# Mutating a nanobody against a UPF0033 domain protein

The target, a UPF0033 domain-containing protein from Eubacteriales: MDNLIDARGLACPEPVIMVQQAVKKSNDFQIIVDNNIAVQNITRFCNNKGFSITKKDENGEFILHITKK

The starting nanobody (VHH): QVQLVESGGGSVQAGGSLRLSCAASGSTSSISIMGWFRQAPGKEREGVAALIRSIGSTYYADSVKGRFTVSLDNAKNTVYLQMNSLKPEDTALYYCAAAPRGRTTVTDPDSWNYWGQGTQVTVSA

Modelled complex:
């Protein structure tokens, strides 16, 4: 199934923690966040781990698509 | 509180179509994600489709992609599941589900807050 994690409205560091848990269970998923700090923290985590990440801005909400390797 | 009421289930022959409806009432402004799950006898509930209300993005189980379409009528607070090219393995009790903003993983039934009673779909060979 296509997987989406909804982390909108959650305070730092909760969205990046959800990503850290999700990569243990999935190679390909999306997370939606509503602030640039969450985007930056998730992007830094993915870059440090060598995960692929893309961002799509949807009316001030950000969909991040994360794939391992 | 939110109440969800499904309708549109029934029996159909393989290759046929059905359209499920789920009307939401109550504190519907709090609903941010709506979707459909199904459960066949002896199996776990599985996600079928999900829709993010604010942006219209949709997510589907691989087994239904290209055959099922989830959509939303915001004015009626009603989510639909158009099911085409039905197969016997689609036979299940179909549940509408809804969740507020945040903390939901669309593939995890336990992360969803509101559930309908279910509507039966039976597909004959």
């Amino acid at each position: 199934m296509d997987n989406l994690i909804d982390a909108r409205g959650l305070a730092c560091p909760e969205p990046v923690i959800m990503v850290q848990q999700a990569v243990k269970k999935s190679n390909d998923f999306q997370i939606i966040v509503d602030n640039n700090i969450a985007v930056q923290n998730i992007t830094r985590f993915c870059n440090n781990k060598g995960f692929s990440i893309t961002k799509k801005d949807e009316n001030g909400e950000f969909i991040l698509h994360i794939t391992k390797k | 509180q939110v109440q969800l009421v499904e309708s549109g289930g029934g029996s159909v022959q393989a290759g046929g179509s059905l359209r499920l409806s789920c009307a939401a009432s109550g504190s519907t402004s709090s609903i941010s994600i709506m979707g459909w799950f199904r459960q066949a006898p002896g199996k776990e509930r599985e996600g079928v489709a999900a829709l993010i209300r604010s942006i219209g993005s949709t997510y589907y189980a691989d087994s239904v992609k290209g055959r099922f379409t989830v959509s939303l009528d915001n004015a009626k607070n009603t989510v639909y599941l158009q099911m085409n090219s039905l197969k016997p393995e689609d036979t299940a009790l179909y549940y509408c589900a809804a969740a507020p903003r945040g903390r939901t993983t669309v593939t995890d039934p336990d992360s969803w807050n509101y559930w309908g009673q279910g509507t039966q779909v039976t597909v004959s060979a």

Residues are numbered sequentially along each chain, not by an antibody scheme. All structures and effects on binding were computed, not measured.

The site centered on the target's strand from Asn3 to Asp6 and the loop after it, which holds Arg8. The nanobody's CDR3 ran along this strand, making backbone hydrogen bonds. CDR1 met target Asp6 and Arg8, while CDR2 covered target Leu4 and reached Glu58, Glu61 and Ile63 on nearby strands. Each step mutated the working design, the best so far, and was compared with it.

## Step 1: S32P

S32P was predicted to weaken binding greatly. Ser32 in CDR1 had hydrogen-bonded to target Arg8, and the variant could not be placed reliably on the target. Proline lacks a hydroxyl and constrains the backbone, and either may have mattered.

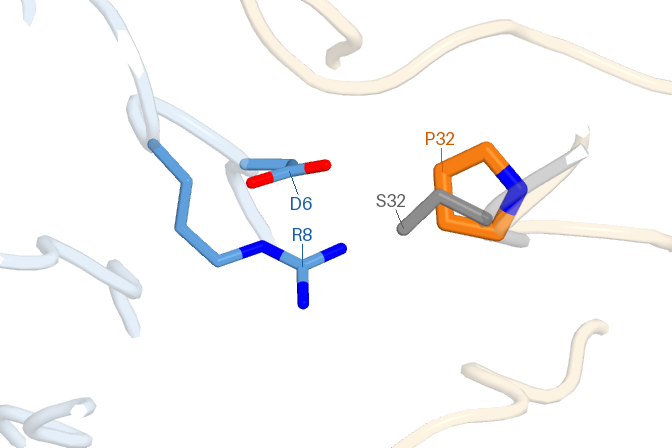
S32P is shown near target Asp6 and Arg8, with the old side chain gray, the new one orange and target residues blue. Each close-up shows one of several predicted models, with close polar atoms joined by dashes; some don't hold up in repeat predictions, and the text doesn't count them.

## Step 2: R101E/T107A

R101E/T107A, both in CDR3, was predicted to be neutral and was not kept. Arg101 had formed salt bridges with target Asp34 and Glu61 while lying against the like-charged Arg8. Glu101 still touched Arg8 but put a negative charge near those acids. Ala107 retained contact with target Met1 and lost threonine's hydrogen bond and packing with Asn3. Opposing effects may have cancelled.

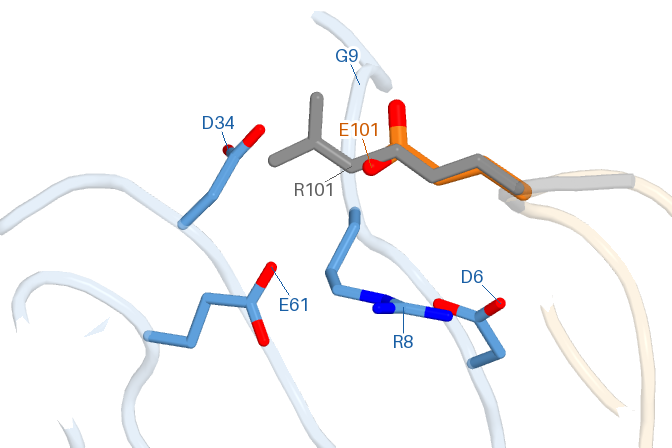
R101E is shown with target Asp6, Arg8, Gly9, Asp34 and Glu61.

## Step 3: S54G/T105N

S54G/T105N outperformed the starting nanobody in silico and became the working design. In CDR2, Gly54 gave up serine's hydrogen bonds to target Arg8 and Glu61. In CDR3, position 105 only grazed the target with either side chain. The binder's Tyr59 also lost its hold on target Gln30. These contacts did not explain the gain, and neither mutation could be credited alone.

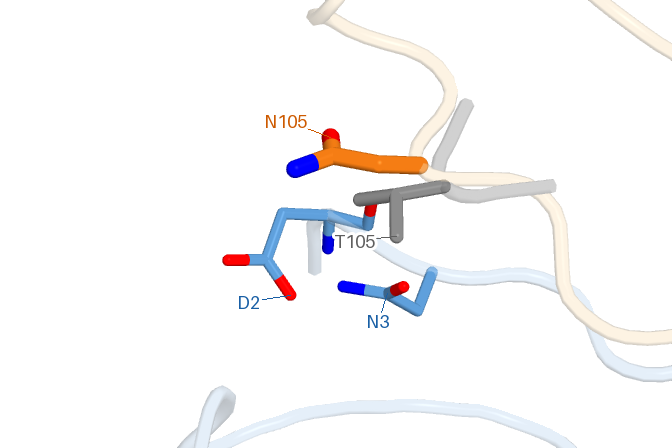
T105N is shown near target Asp2 and Asn3, with the old binder laid onto the new pose.

## Step 4: N105V

N105V was predicted to strengthen binding and was carried forward. Asn105 had only brushed target Asp2 and Asn3, whereas Val105 packed against Ile5. Backbone hydrogen bonds also appeared from binder Gly102 to target Arg8 and from binder Thr107 to target Asn3. Valine is hydrophobic and favors an extended backbone, so it probably suited both Ile5 and the pairing of CDR3 with the strand.

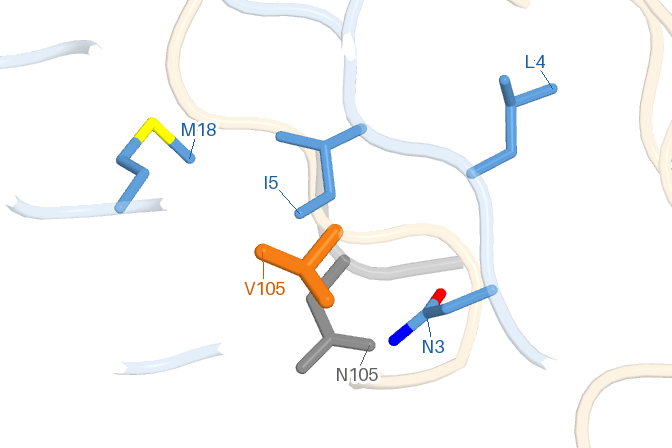
N105V is shown with target Asn3, Leu4, Ile5 and Met18, with the old binder laid onto the new pose.

## Step 5: Y59I

Y59I scored far below the working design. Tyr59 in CDR2 had spread over target Asp2, Asn3 and Leu4. Isoleucine touched Met1, Asp2 and Leu4 instead, and binder Val105 came away from target Ile5. The broad aromatic ring may have seated this end of the strand better than a compact aliphatic group could.

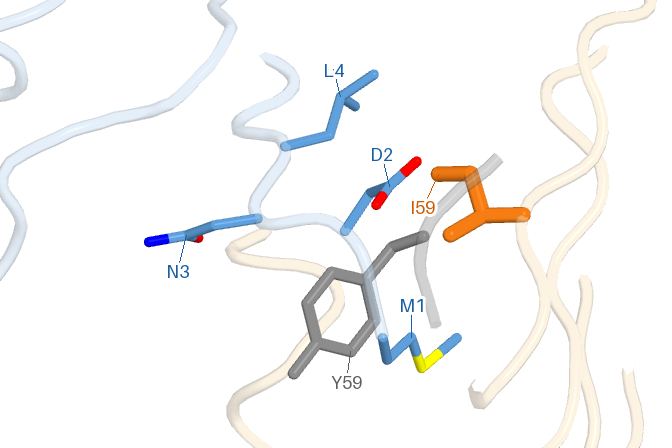
Y59I is shown beside target Met1, Asp2, Asn3 and Leu4.

## Step 6: T107D

T107D was predicted to be strongly deleterious. Thr107 had packed on target Asn3 and hydrogen-bonded to it through both side chain and backbone. Asp107 did none of this, touching only target Met1, and binder Val105 again lost target Ile5. Aspartate seemed unable to hold this end of CDR3 against the strand.

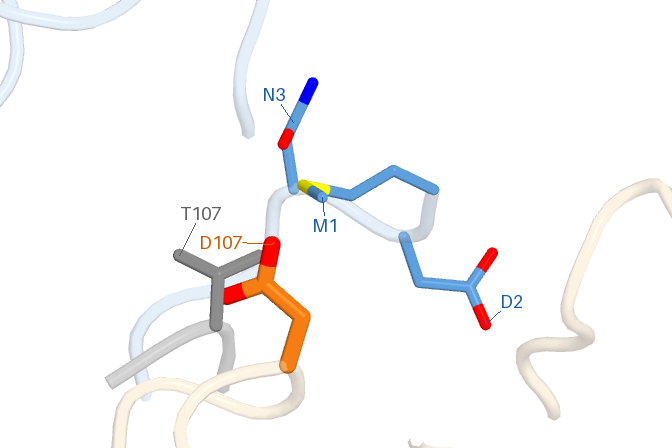
T107D is shown with target Met1, Asp2 and Asn3.

## Step 7: T107A

On its own, T107A greatly underperformed in silico. Like aspartate, alanine exchanged the hold on target Asn3 for contact with Met1, so added charge was not needed for such a loss. The same mutation had been tolerated in step 2, but alongside R101E and before Thr107 gained its backbone bond to Asn3. A mutation's effect can depend on the design that receives it.

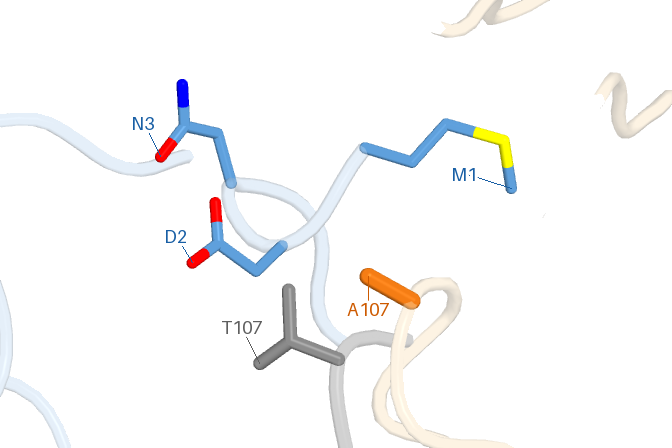
T107A is shown with target Met1, Asp2 and Asn3.

## Step 8: V106F

For V106F, the prediction was much weaker binding. Phe106 in CDR3 preserved valine's packing and backbone hydrogen bond with target Leu4. Nearby, however, binder Ser57 lost Leu4 and binder Tyr59 moved from target Asp2 toward Met1. The ring may have crowded its neighbors, although its own contacts showed no defect.

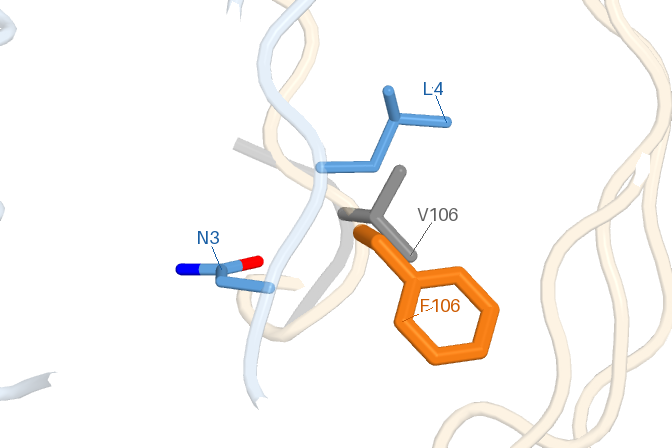
V106F is shown against target Asn3 and Leu4.

## Step 9: G54S/T107S

G54S/T107S scored well below the working design, a large drop. Ser54 restored the original hydrogen bonds to target Arg8 and Glu61. Ser107 kept a side-chain hydrogen bond to target Asn3 but lost threonine's packing and backbone bond there. Either mutation could have been responsible, and the recovered hydrogen bonds did not rescue the pair.

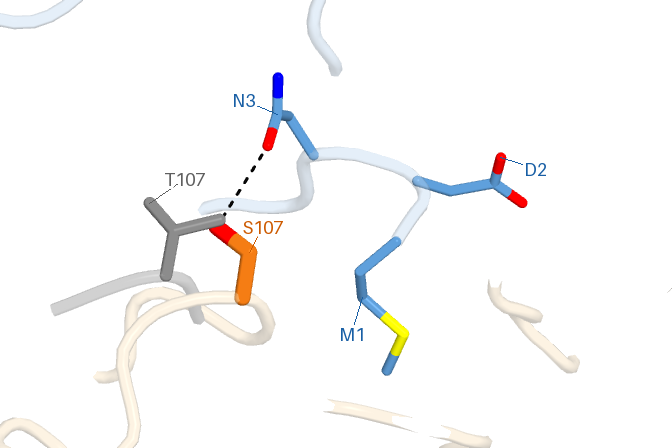
T107S is shown with target Met1, Asp2 and Asn3.

## Step 10: V106L

V106L was predicted to weaken binding sharply. Leu106 maintained valine's contacts with target Leu4 and also reached Met1. Its neighbors suffered, as binder Val105 left target Ile5 and binder Thr107 lost its backbone bond to target Asn3. Together with phenylalanine, this suggested that valine's compact shape mattered more than extra hydrophobic surface.

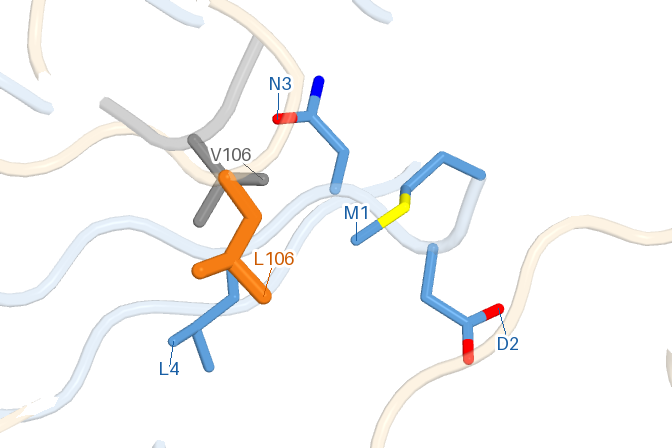
V106L is shown beside target Met1, Asp2, Asn3 and Leu4.

## Step 11: T104V/T107N

T104V/T107N underperformed the working design in silico. Val104 in CDR3 retained the backbone hydrogen bond with target Asp6. Asn107 kept the packing and backbone bond with target Asn3, but its side chain bonded to the backbone of Asp2 instead. With so much preserved, the contacts offered no clear cause.

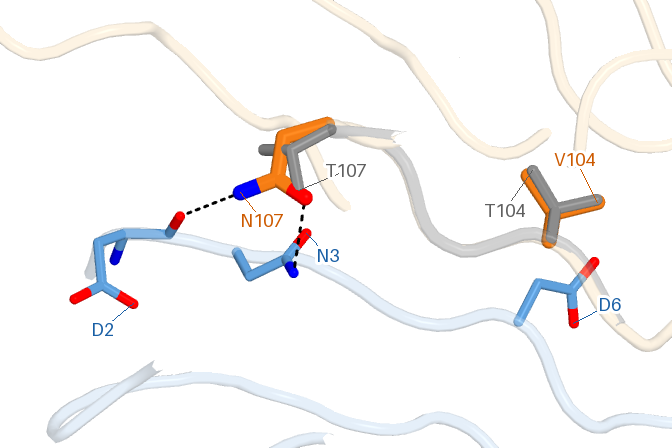
T104V and T107N are shown with target Asp2, Asn3 and Asp6.

## Step 12: I55F/V106S

I55F/V106S was predicted to be highly deleterious. Ile55 in CDR2 had rested on target Glu58 and Ile63, whereas Phe55 covered Ile32, Glu61, Phe62 and Ile63. Ser106 lost both packing and backbone pairing with target Leu4, and binder Val105 took them over as the pose shifted. CDR3 had apparently slipped along the strand, though the blame could not be divided between the mutations.

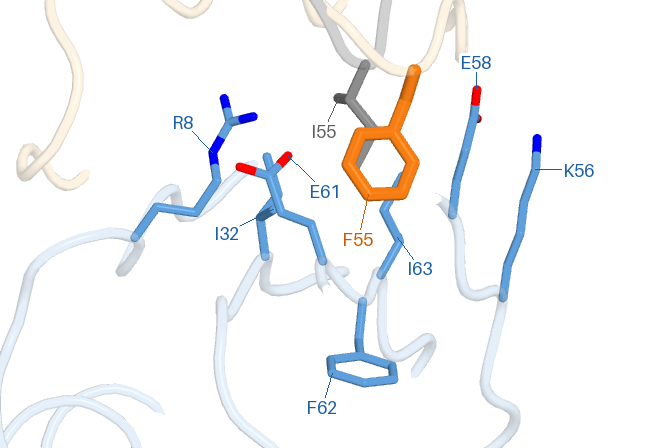
I55F is shown among target Arg8, Ile32, Lys56, Glu58, Glu61, Phe62 and Ile63.

## Step 13: S32V

S32V was predicted to weaken binding. In the working design, Ser32 hydrogen-bonded to target Asp6 and Arg8, and its backbone also bonded to Arg8. Val32 hardly reached either residue. As with proline, a nonpolar side chain seemed a poor match for this charged patch.

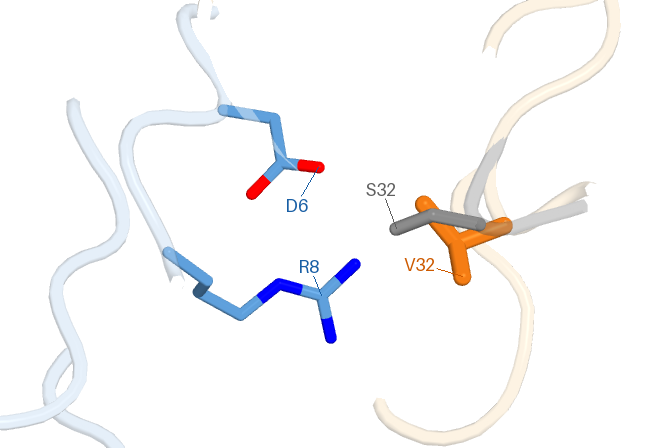
S32V is shown near target Asp6 and Arg8.

## Step 14: S57T/T107I

S57T/T107I scored level with the working design and was not adopted. Thr57 in CDR2 packed on target Leu4 as serine had. Ile107 could not form a side-chain hydrogen bond, yet preserved the packing and backbone bond with target Asn3. Isoleucine and threonine both branch at the beta carbon, so shape may matter more here than the hydroxyl, unless S57T masked a cost.

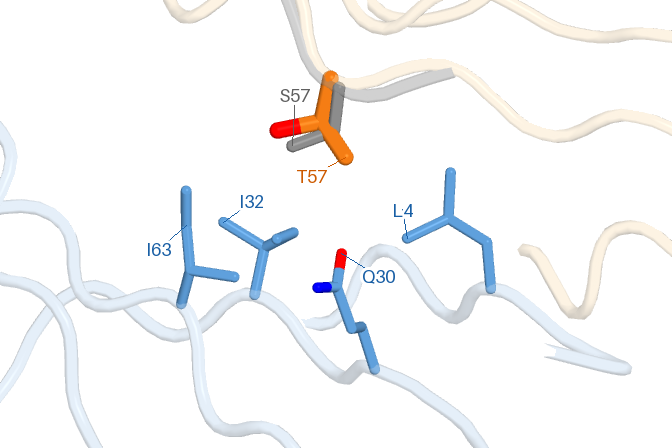
S57T is shown with target Leu4, Gln30, Ile32 and Ile63.

## Step 15: T104V

T104V alone was predicted to be neutral, and threonine stayed. Both residues bonded to target Asp6 through the backbone, which presumably made the hydroxyl dispensable. This pointed to T107N as the likely cause of the decline in step 11, again consistent with a preference for beta branching at 107.

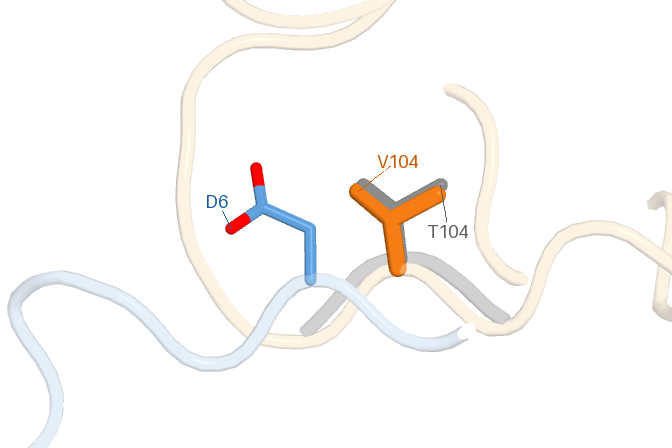
T104V is shown next to target Asp6.

## Step 16: I52P

I52P outperformed the working design in silico and replaced it. Pro52 in CDR2 packed on target Leu4 and Ile32, just as isoleucine had. Further along the loop, binder Ile55 gained target Ile32 and Glu61, and the backbone of binder Gly56 bonded to target Glu58. Some contacts disappeared, including binder Arg103's backbone bond with target Asp6. Proline may have shaped CDR2 into a better fit that outweighed these losses.

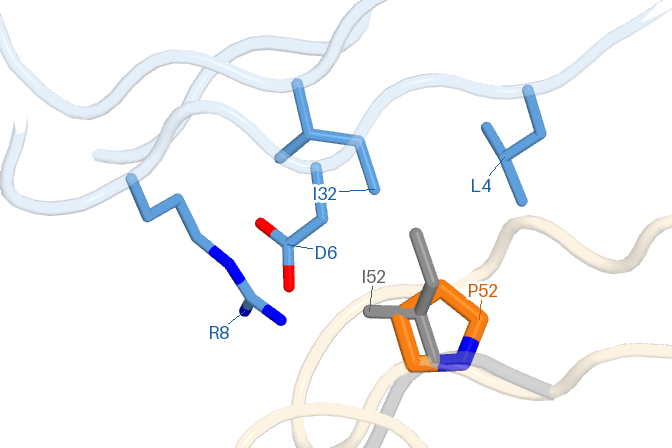
I52P is shown with target Leu4, Asp6, Arg8 and Ile32.

## Step 17: P52E/G102M

P52E/G102M scored far below the working design, with no dependable pose. Pro52 had lain on hydrophobic target Leu4 and Ile32, an unpromising place for a carboxylate. Gly102 in CDR3 had paired with the backbone of target Arg8, where methionine may not have fitted. Either could have disrupted the complex.

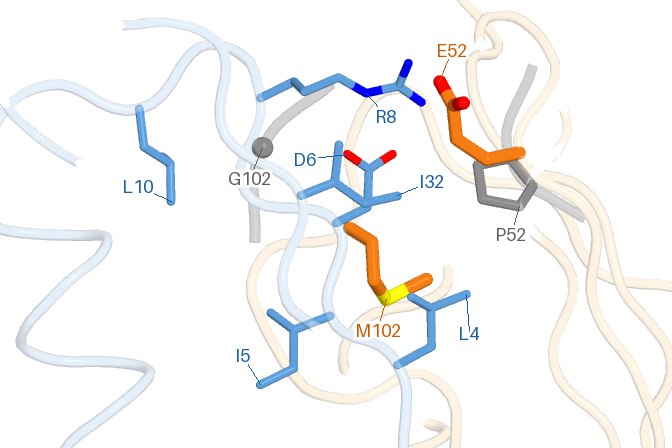
P52E and G102M are shown near target Leu4, Ile5, Asp6, Arg8, Leu10 and Ile32, with the variant laid onto the earlier design's pose.

## Step 18: I55R

I55R was predicted to be deleterious. Ile55 had packed on target Ile32, Glu58, Glu61 and Ile63. Arg55 touched only Glu58, without a salt bridge, and binder Gly56 lost its bond to that residue. Despite the nearby acids, this spot appeared to reward nonpolar packing over positive charge.

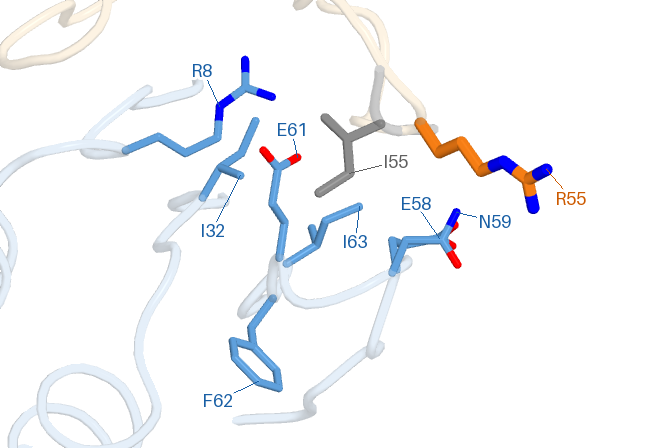
I55R is shown among target Arg8, Ile32, Glu58, Asn59, Glu61, Phe62 and Ile63.

## The resulting design

The best design came from step 16 and carried I52P/S54G/T105V. It scored far above the starting nanobody, and its interface was predicted with confidence.

Its sequence: QVQLVESGGGSVQAGGSLRLSCAASGSTSSISIMGWFRQAPGKEREGVAALPRGIGSTYYADSVKGRFTVSLDNAKNTVYLQMNSLKPEDTALYYCAAAPRGRTVVTDPDSWNYWGQGTQVTVSA

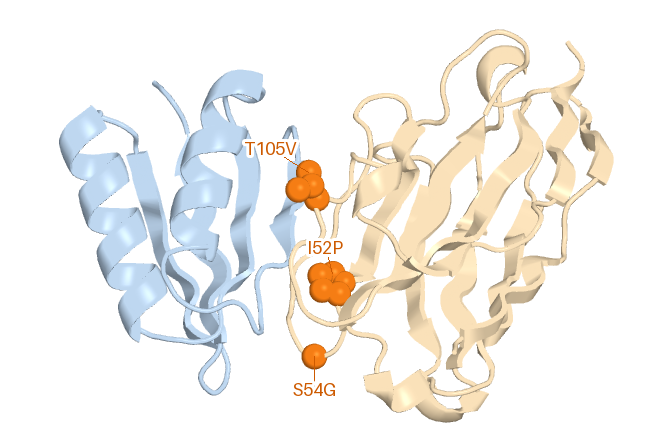
The whole final complex is shown with the target pale blue, the binder pale orange and side chains that differ from the start as orange spheres.

## What this target wants from a binder

The predictions favored a CDR3 paired with the target's Asn3 to Arg8 backbone through binder positions 102, 104, 106 and 107. Beta-branched side chains suited this stretch: threonine or valine at 104, valine at 105 against target Ile5, valine at 106 against Leu4, and threonine, or possibly isoleucine, at 107 against Asn3. Binder Arg101 and Arg103 formed salt bridges with target Asp34 and Glu14, respectively, but neither was tested alone.

In CDR2, the predictions favored proline at 52 and isoleucine at 55 over the target's hydrophobic Leu4, Ile32 and Ile63 patch, with tyrosine at 59 covering Asn3 and Leu4. Gly54 was retained, though its contribution was never isolated. In CDR1, they favored the small, polar Ser32 facing target Asp6 and Arg8.

They argued against proline or valine at 32, arginine at 55, isoleucine at 59, larger side chains at 106, and residues without beta branching at 107. A new contact was no guarantee of better predicted binding, especially when it came at the expense of CDR3's fit along the strand.